The target was a GNAT family protein from Actinomycetes, possibly a single domain of it: MRLEPLGPAVLDPYWAFLGDAEGRRLTGTHAEFTRDQAATWLATRGDQRDRVDWAAIRTTDGAFLGEAVITDLDPVNESASYRIALSGPGVLGRGHGTEITRMVVAHALDTVGLYRLSLEVYDHNPRAHRVYTKCGFREEGRLRGALLWEGQRHDAVLMSILRTDPRPLG

The starting binder was a nanobody of 113 residues: QVQLQESGGGLVQAGGSLRLSCAASGNFLYILALGWYRQAPGKEREFVAAINYFGRTKYADSVKGRFTISRDNAKNTVYLQMNSLKPEDTAVYYCASLVVSYWGQGTQVTVSS

Backbone model:
Amino acid sequence: MRLEPLGPAVLDPYWAFLGDAEGRRLTGTHAEFTRDQAATWLATRGDQRDRVDWAAIRTTDGAFLGEAVITDLDPVNESASYRIALSGPGVLGRGHGTEITRMVVAHALDTVGLYRLSLEVYDHNPRAHRVYTKCGFREEGRLRGALLWEGQRHDAVLMSILRTDPRPLG
Amino acid sequence: QVQLQESGGGLVQAGGSLRLSCAASGNFLYILALGWYRQAPGKEREFVAAINYFGRTKYADSVKGRFTISRDNAKNTVYLQMNSLKPEDTAVYYCASLVVSYWGQGTQVTVSS
């Protein structure tokens, strides 16, 4: 896997990625976008001071697999939030999420020097929860009924990893 | 889209000092963690020092106590103050964006005995 700055070069696969129904369901994404809005979004990622957006690229064939994001960058508390979304035929369940998450954790905690990286994962997404657990994230709590999706309420599980926490390799 | 412009290299006698500068521009990702690498003739590029956006620093053992990395976030500029220079410090010094593994063009530092 390779992480590159998210930008205009991936507009076509990014547009398709935004429309992926399973990806939207797992991340709880209600927002709809036009292609022009996606293009503008991609053109402005490098200007943001509170977030960092990566394109996840498979090195074997150059395929765009999705995005990884650090948001809510807080330099005073040395913290941020993490999000990953992957889509496309045969992408999920292949270890890509674990590989990407390990890369982002290393970037965030070792290279950038954050102390804390946190995330939310909805309770209808146990695959992502397992990925985060394997990468060393620990549960901190639960936001009850945080997502309404297709008439059902889902909790958001809160997880975090600290710079001083162990990072399992297996 | 990152630009890293090194300056401040030159010829100096052993025991002397130099101050390198790196002006950085581009995507915010590129300025979060900046640093210096060096490459002597016939050797591999090696890590020298790094500083993150919050001011936390890291140094190679070979330069600890002699080199100081600092940054001015308002100017997006990173500095390497090199004191007590040795002939072994002779190299091309590269400013680097550590998150995206990108290097500038380098600046030559030559320490004469």

The site was a largely nonpolar patch where the target's strand residues Pro5, Val52 and Trp54 met His107, Thr111 and Val112 on a helix. Gly46 and the loop residues Arg49, Leu73, Pro75 and Arg163 lay around it. The nanobody made most of its contacts through CDR1 and CDR2, with a smaller contribution from CDR3. Residues are numbered sequentially along each chain, not by an antibody scheme.

The structures and the effects of all mutations were computational predictions, not measurements.

## Variant 1: Phe28Trp and Leu29Trp

Both mutations fell in CDR1. Phe28 had rested against the target's Arg49 and made a main-chain hydrogen bond with Gly46, while Leu29 touched the target's Pro5, Val52 and Trp54. Predicted binding was essentially unchanged, and the starting design remained the running best.

Trp28 reached the target's Leu73 but lost the hydrogen bond. Trp29 gave up Pro5 while extending to the target's Ile70, Ala108, Val112 and Leu114. The added nonpolar contact may simply have offset what was lost.

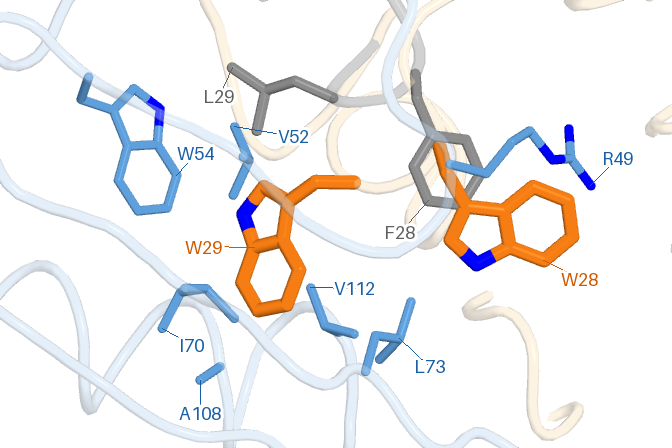
Phe28Trp and Leu29Trp are shown with old side chains in gray, new ones in orange, and target residues including Arg49, Val52, Trp54 and Leu73 in blue. These views use one predicted model apiece and draw its polar contacts as dashes; the text counts only contacts that most of the models share.

## Variant 2: Leu29Met and Ala33Pro

Here the leucine on the target's Pro5, Val52 and Trp54 became methionine, and CDR1's Ala33, which touched the target's Thr111, became proline. The pair was predicted to be deleterious and was dropped.

The binder could not be placed reliably. Proline restricts the backbone and may have distorted CDR1, although a contribution from the flexible methionine could not be excluded.

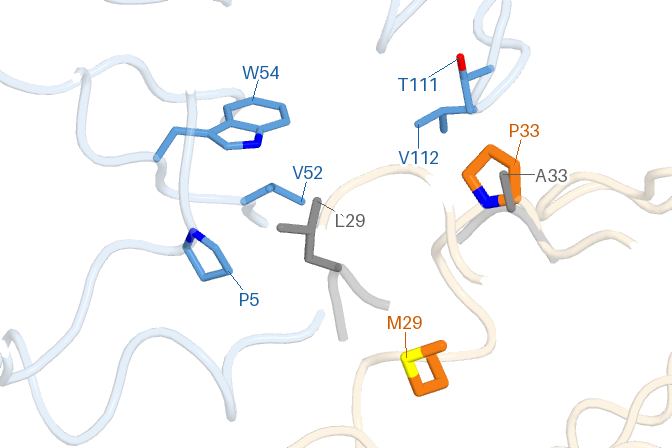
Leu29Met and Ala33Pro are laid onto the earlier design's pose, beside the target's Pro5, Val52, Trp54 and Thr111.

## Variant 3: Leu32Phe and Asn52Leu

Leu32 in CDR1 sat against the target's Val52 and Val112, and Asn52 in CDR2 hydrogen-bonded to the backbone of that same Val112. With both replaced, predicted binding was weaker.

The modelled orientation was uncertain. A leucine side chain cannot make the asparagine's hydrogen bond, and phenylalanine may have fitted the valines less well; either could account for the result.

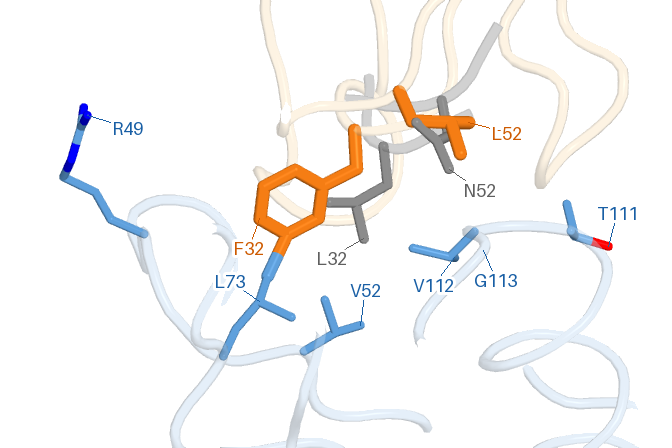
Leu32Phe and Asn52Leu appear with the target's Val52, Leu73, Thr111 and Val112.

## Variant 4: Leu32Arg and Val100Leu

Arginine replaced the leucine lying against the target's Val52 and Val112, and leucine replaced Val100, a CDR3 residue with no consistent target contact. This was a poorer predicted binder than the running best.

No dependable complex emerged. A charge against nonpolar valines seemed the likelier cause, though the mutations were not separated.

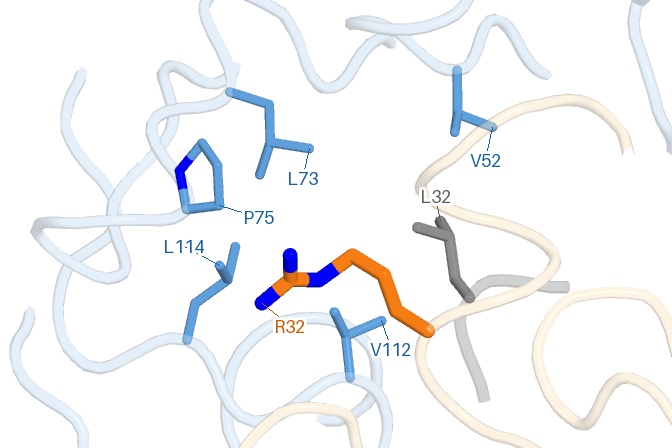
Leu32Arg is drawn near the target's Val52, Leu73, Val112 and Leu114.

## Variant 5: Tyr53Phe

Tyr53 in CDR2 only grazed the target's Arg49, and this mutation removed just its hydroxyl. The result was a predicted loss.

The variant's position on the target was poorly defined. So light a contact hardly explained the effect, but the hydroxyl may have offered a polar partner to the arginine.

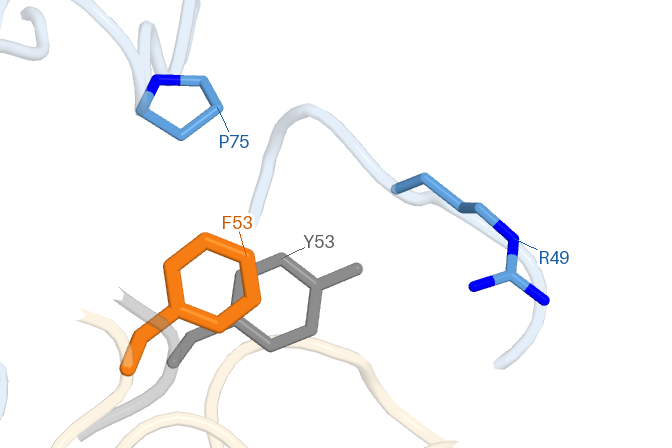
Tyr53Phe is shown with the target's Arg49 and Pro75.

## Variant 6: Asn27Ser

Asn27 in CDR1 lay against the target's Gly46 and was exchanged for a smaller polar residue. The mutation was predicted to be neutral and was not carried forward.

Ser27 kept the Gly46 contact, suggesting that the asparagine's amide did nothing essential there.

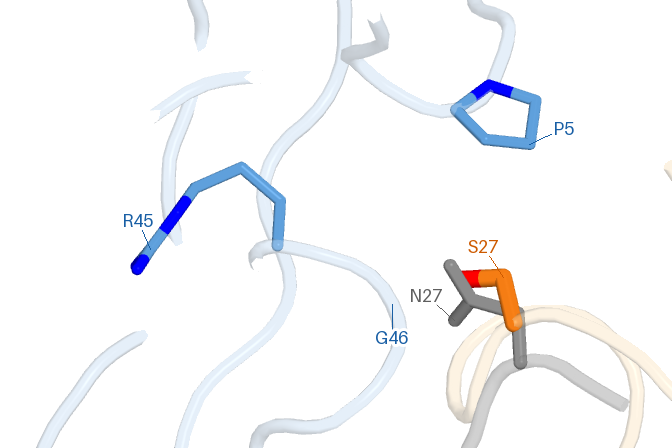
Asn27Ser appears beside the target's Pro5, Arg45 and Gly46.

## Variant 7: Leu32Lys and Leu98Ser

Lysine took the place of Leu32 on the target's Val52 and Val112, while serine replaced Leu98, a CDR3 residue that brushed the target's Thr111. Predicted binding was reduced.

There was no trustworthy pose to inspect. Phenylalanine, arginine and lysine at position 32 had now all accompanied losses, consistent with a preference for a medium-sized aliphatic residue, though each had come with a second mutation.

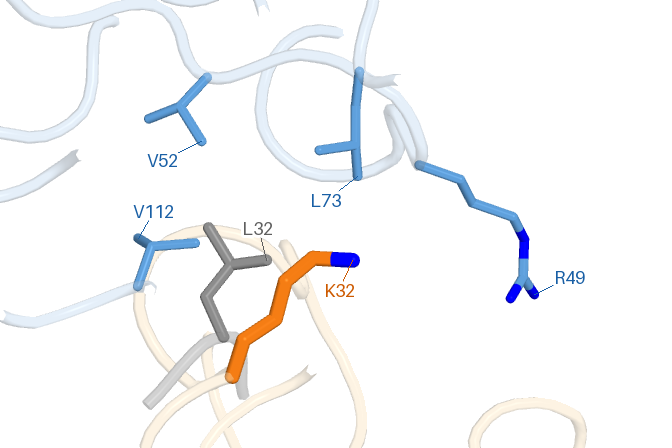
Leu32Lys is drawn with the target's Arg49, Val52, Leu73 and Val112.

## Variant 8: Leu29Trp

This variant made the tryptophan substitution alone, at the leucine touching the target's Pro5, Val52 and Trp54. Predicted binding stayed about the same, so the starting design was retained.

The pose was too uncertain to assign contacts. As in variant 1, extra bulk at position 29 appeared to be tolerated without bringing any advantage.

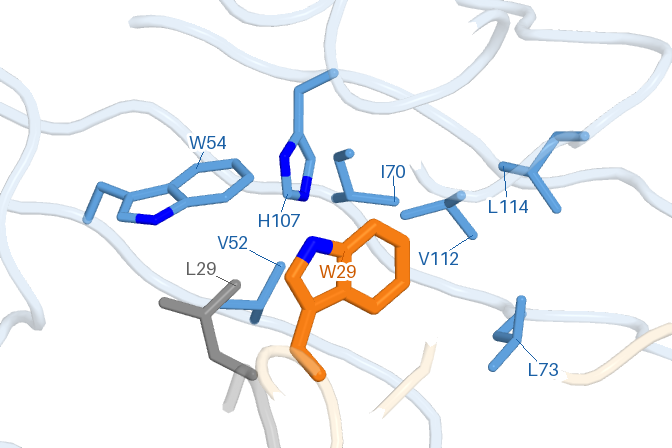
Leu29Trp is shown among the target's Val52, Trp54, Ile70, Val112 and Leu114.

## Variant 9: Tyr53Arg

The tyrosine at the fringe of the target's Arg49 was changed to arginine. Weaker binding was predicted.

The binder found no well-defined placement. Repulsion between the arginines was plausible, but uncharged phenylalanine had also been unfavorable, so the simpler inference was that both lacked something tyrosine supplied, perhaps its hydroxyl.

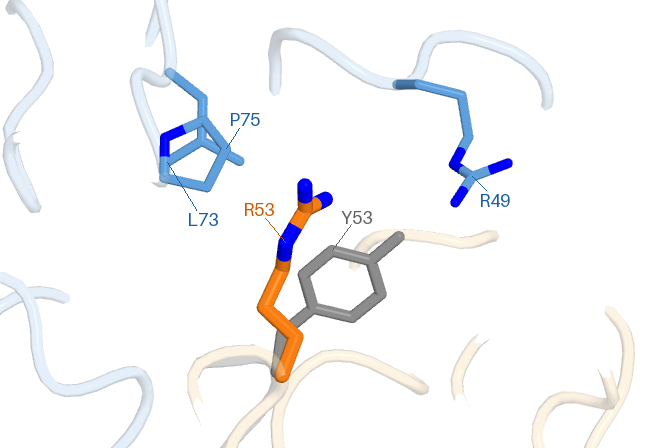
Tyr53Arg is laid onto the earlier design's pose, near the target's Arg49, Leu73 and Pro75.

## Variant 10: Arg56Gln and Leu98Asp

Arg56 in CDR2 stood close to a like charge, the target's Arg163. It became glutamine, and Leu98, lightly touching the target's Thr111, became aspartate. Together they gave a predicted loss.

The docking was unreliable. Any relief of repulsion was evidently insufficient: the positive charge may have been useful with the target's Glu78 nearby, or aspartate may have been unsuitable at position 98.

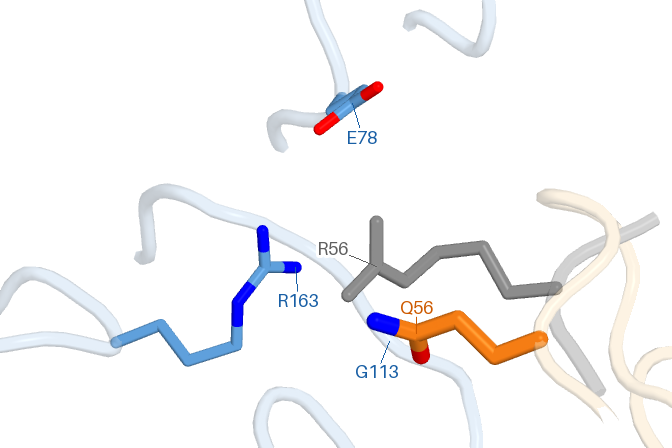
Arg56Gln appears with the target's Glu78, Gly113 and Arg163.

## Variant 11: Asn27Glu and Arg56Asp

Acidic residues replaced both Asn27, next to the target's Gly46, and Arg56, near the target's Arg163. The combination was predicted to be deleterious.

No contacts could be assigned with confidence. Asp56 might have been expected to attract Arg163, but it could also have repelled the target's Glu78, and the longer side chain at position 27 was another possible cause.

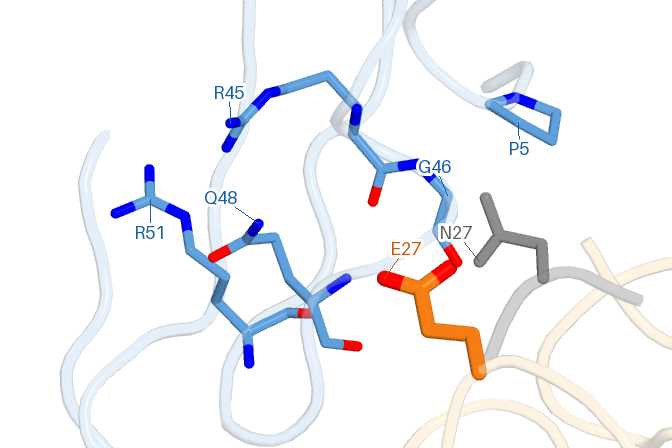
Asn27Glu is drawn near the target's Arg45, Gly46, Gln48 and Arg51.

## Variant 12: Asn27Arg and Leu98Ser

Arginine was put at the position touching the target's Gly46, and serine again replaced the leucine at the edge of the target's Thr111. Predicted binding fell below that of the running best.

The complex was again ill-defined. Every variant with a polar residue at position 98 had lost ground, hinting that the leucine mattered more than its slight contact implied, although Arg27 could equally have been responsible here.

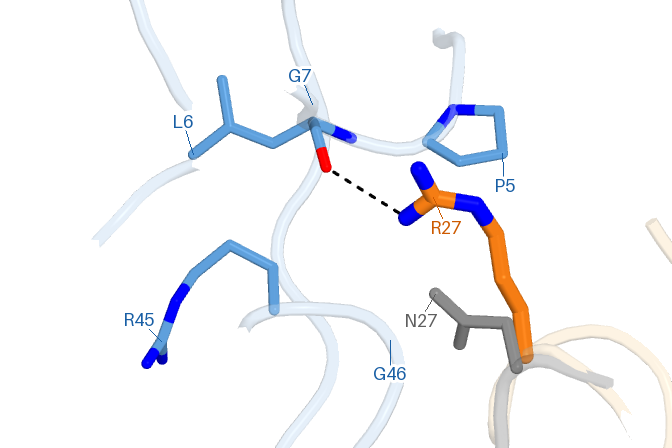
Asn27Arg is shown beside the target's Pro5, Leu6, Arg45 and Gly46.

## Variant 13: Asn27Leu and Arg56Tyr

Leucine replaced the asparagine on the target's Gly46, and tyrosine replaced the arginine near the target's Arg163. The variant was a poorer predicted binder.

Its pose could not be trusted. Position 27 may have preferred a small polar residue, and position 56 a positive charge, but these paired mutations could not distinguish the two explanations.

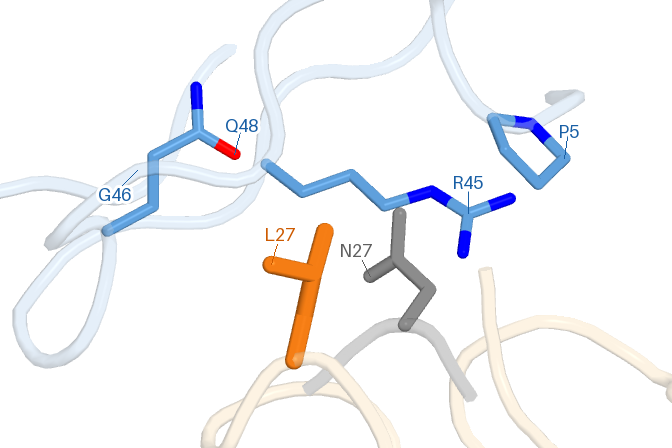
Asn27Leu appears with the target's Pro5, Arg45, Gly46 and Gln48.

## Variant 14: Leu29Ile and Arg56Lys

Leu29, on the target's Pro5, Val52 and Trp54, became isoleucine, and Arg56, near the target's Arg163, became lysine. Predicted binding was stronger, and this variant became the running best.

Ile29 kept the leucine's partners. Lys56 remained near Arg163, but formed a salt bridge with the target's Glu78 and a hydrogen bond to the backbone of Gly113. Meanwhile, the binder's Phe54 lost contact with the target's Leu114. The shorter lysine may have positioned its charge better than arginine did, which would also fit the losses that accompanied removing or reversing that charge. Neither mutation was tested alone, so the credit belonged to the pair.

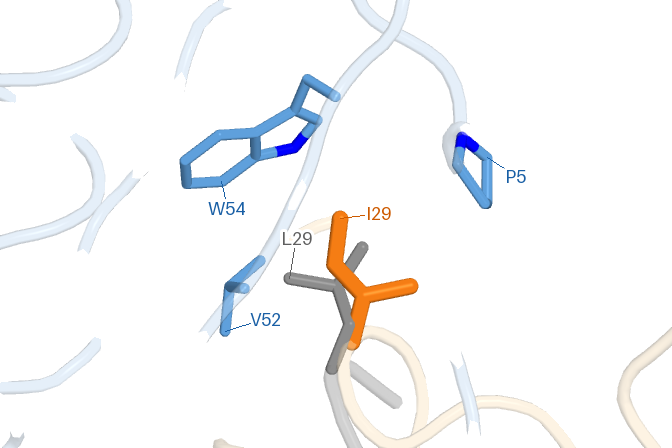
Leu29Ile is drawn against the target's Pro5, Val52 and Trp54.

## Variant 15: Tyr30Ile

With Ile29 and Lys56 in place, isoleucine replaced Tyr30, a CDR1 residue resting on the target's Pro5. The predicted gain was large, and the mutation was kept.

Ile30 itself scarcely reached Pro5, and the gains appeared elsewhere. The binder's Gly26 made a backbone hydrogen bond to the target's Arg49, its Val99 made one to the target's Trp54, and its Leu32 settled against the target's Val52. Removing the bulky ring probably allowed CDR1 and CDR3 to seat more closely.

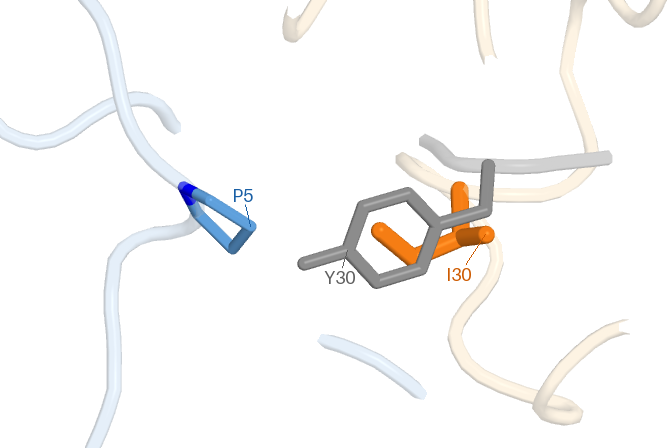
Tyr30Ile is shown next to the target's Pro5.

## The resulting design

The best design overall was variant 15, carrying Leu29Ile, Tyr30Ile and Arg56Lys: QVQLQESGGGLVQAGGSLRLSCAASGNFIIILALGWYRQAPGKEREFVAAINYFGKTKYADSVKGRFTISRDNAKNTVYLQMNSLKPEDTAVYYCASLVVSYWGQGTQVTVSS

Its predicted binding was much stronger than that of the starting nanobody, and its interface was modelled with confidence.

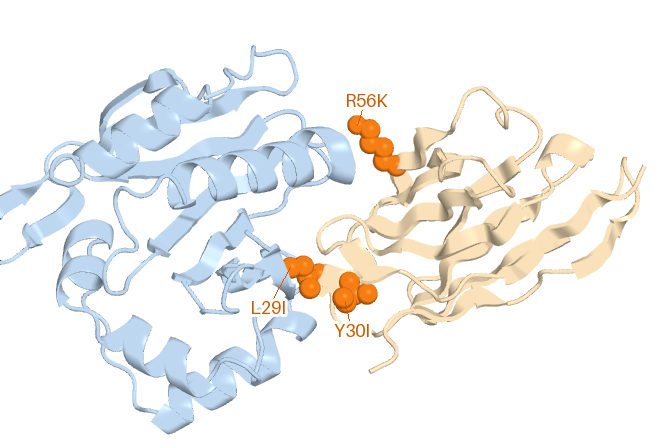
The whole final complex is shown with the target in pale blue, the binder in pale orange, and side chains differing from the start as orange spheres.

## What the target wants

The predictions favored a nonpolar center built from CDR1, with the binder's Phe28 along the target's Gln48, Arg49, Arg51, Val52 and Leu73, Ile29 on Pro5, Val52 and Trp54, and Leu32 against Val52 and Val112. The clearest single preference was for isoleucine over tyrosine at position 30. CDR3 extended this surface, with Leu98 and Val99 at the target's Thr111, and Val100 and Tyr102 on its Pro5.

Around that center, the predictions favored close backbone hydrogen bonding, from the binder's Gly26 to the target's Arg49, Phe28 to Gly46, and Val99 to Trp54 and His107. CDR2 supplied the polar side chains: Asn52 for the target's Val112 backbone, Tyr53 hydrogen-bonding to Arg49 in the final model, and Lys56 for Glu78 and Gly113. Asparagine or serine served at position 27.

Tryptophan at 29, alone or with another at 28, brought no predicted benefit, and both replacements for Tyr53 were unfavorable. On the weaker evidence of paired mutations, the predictions also argued against charged or aromatic residues at 32, proline at 33, leucine at 52, larger or nonpolar residues at 27, polar residues at 98, and loss of the positive charge at 56.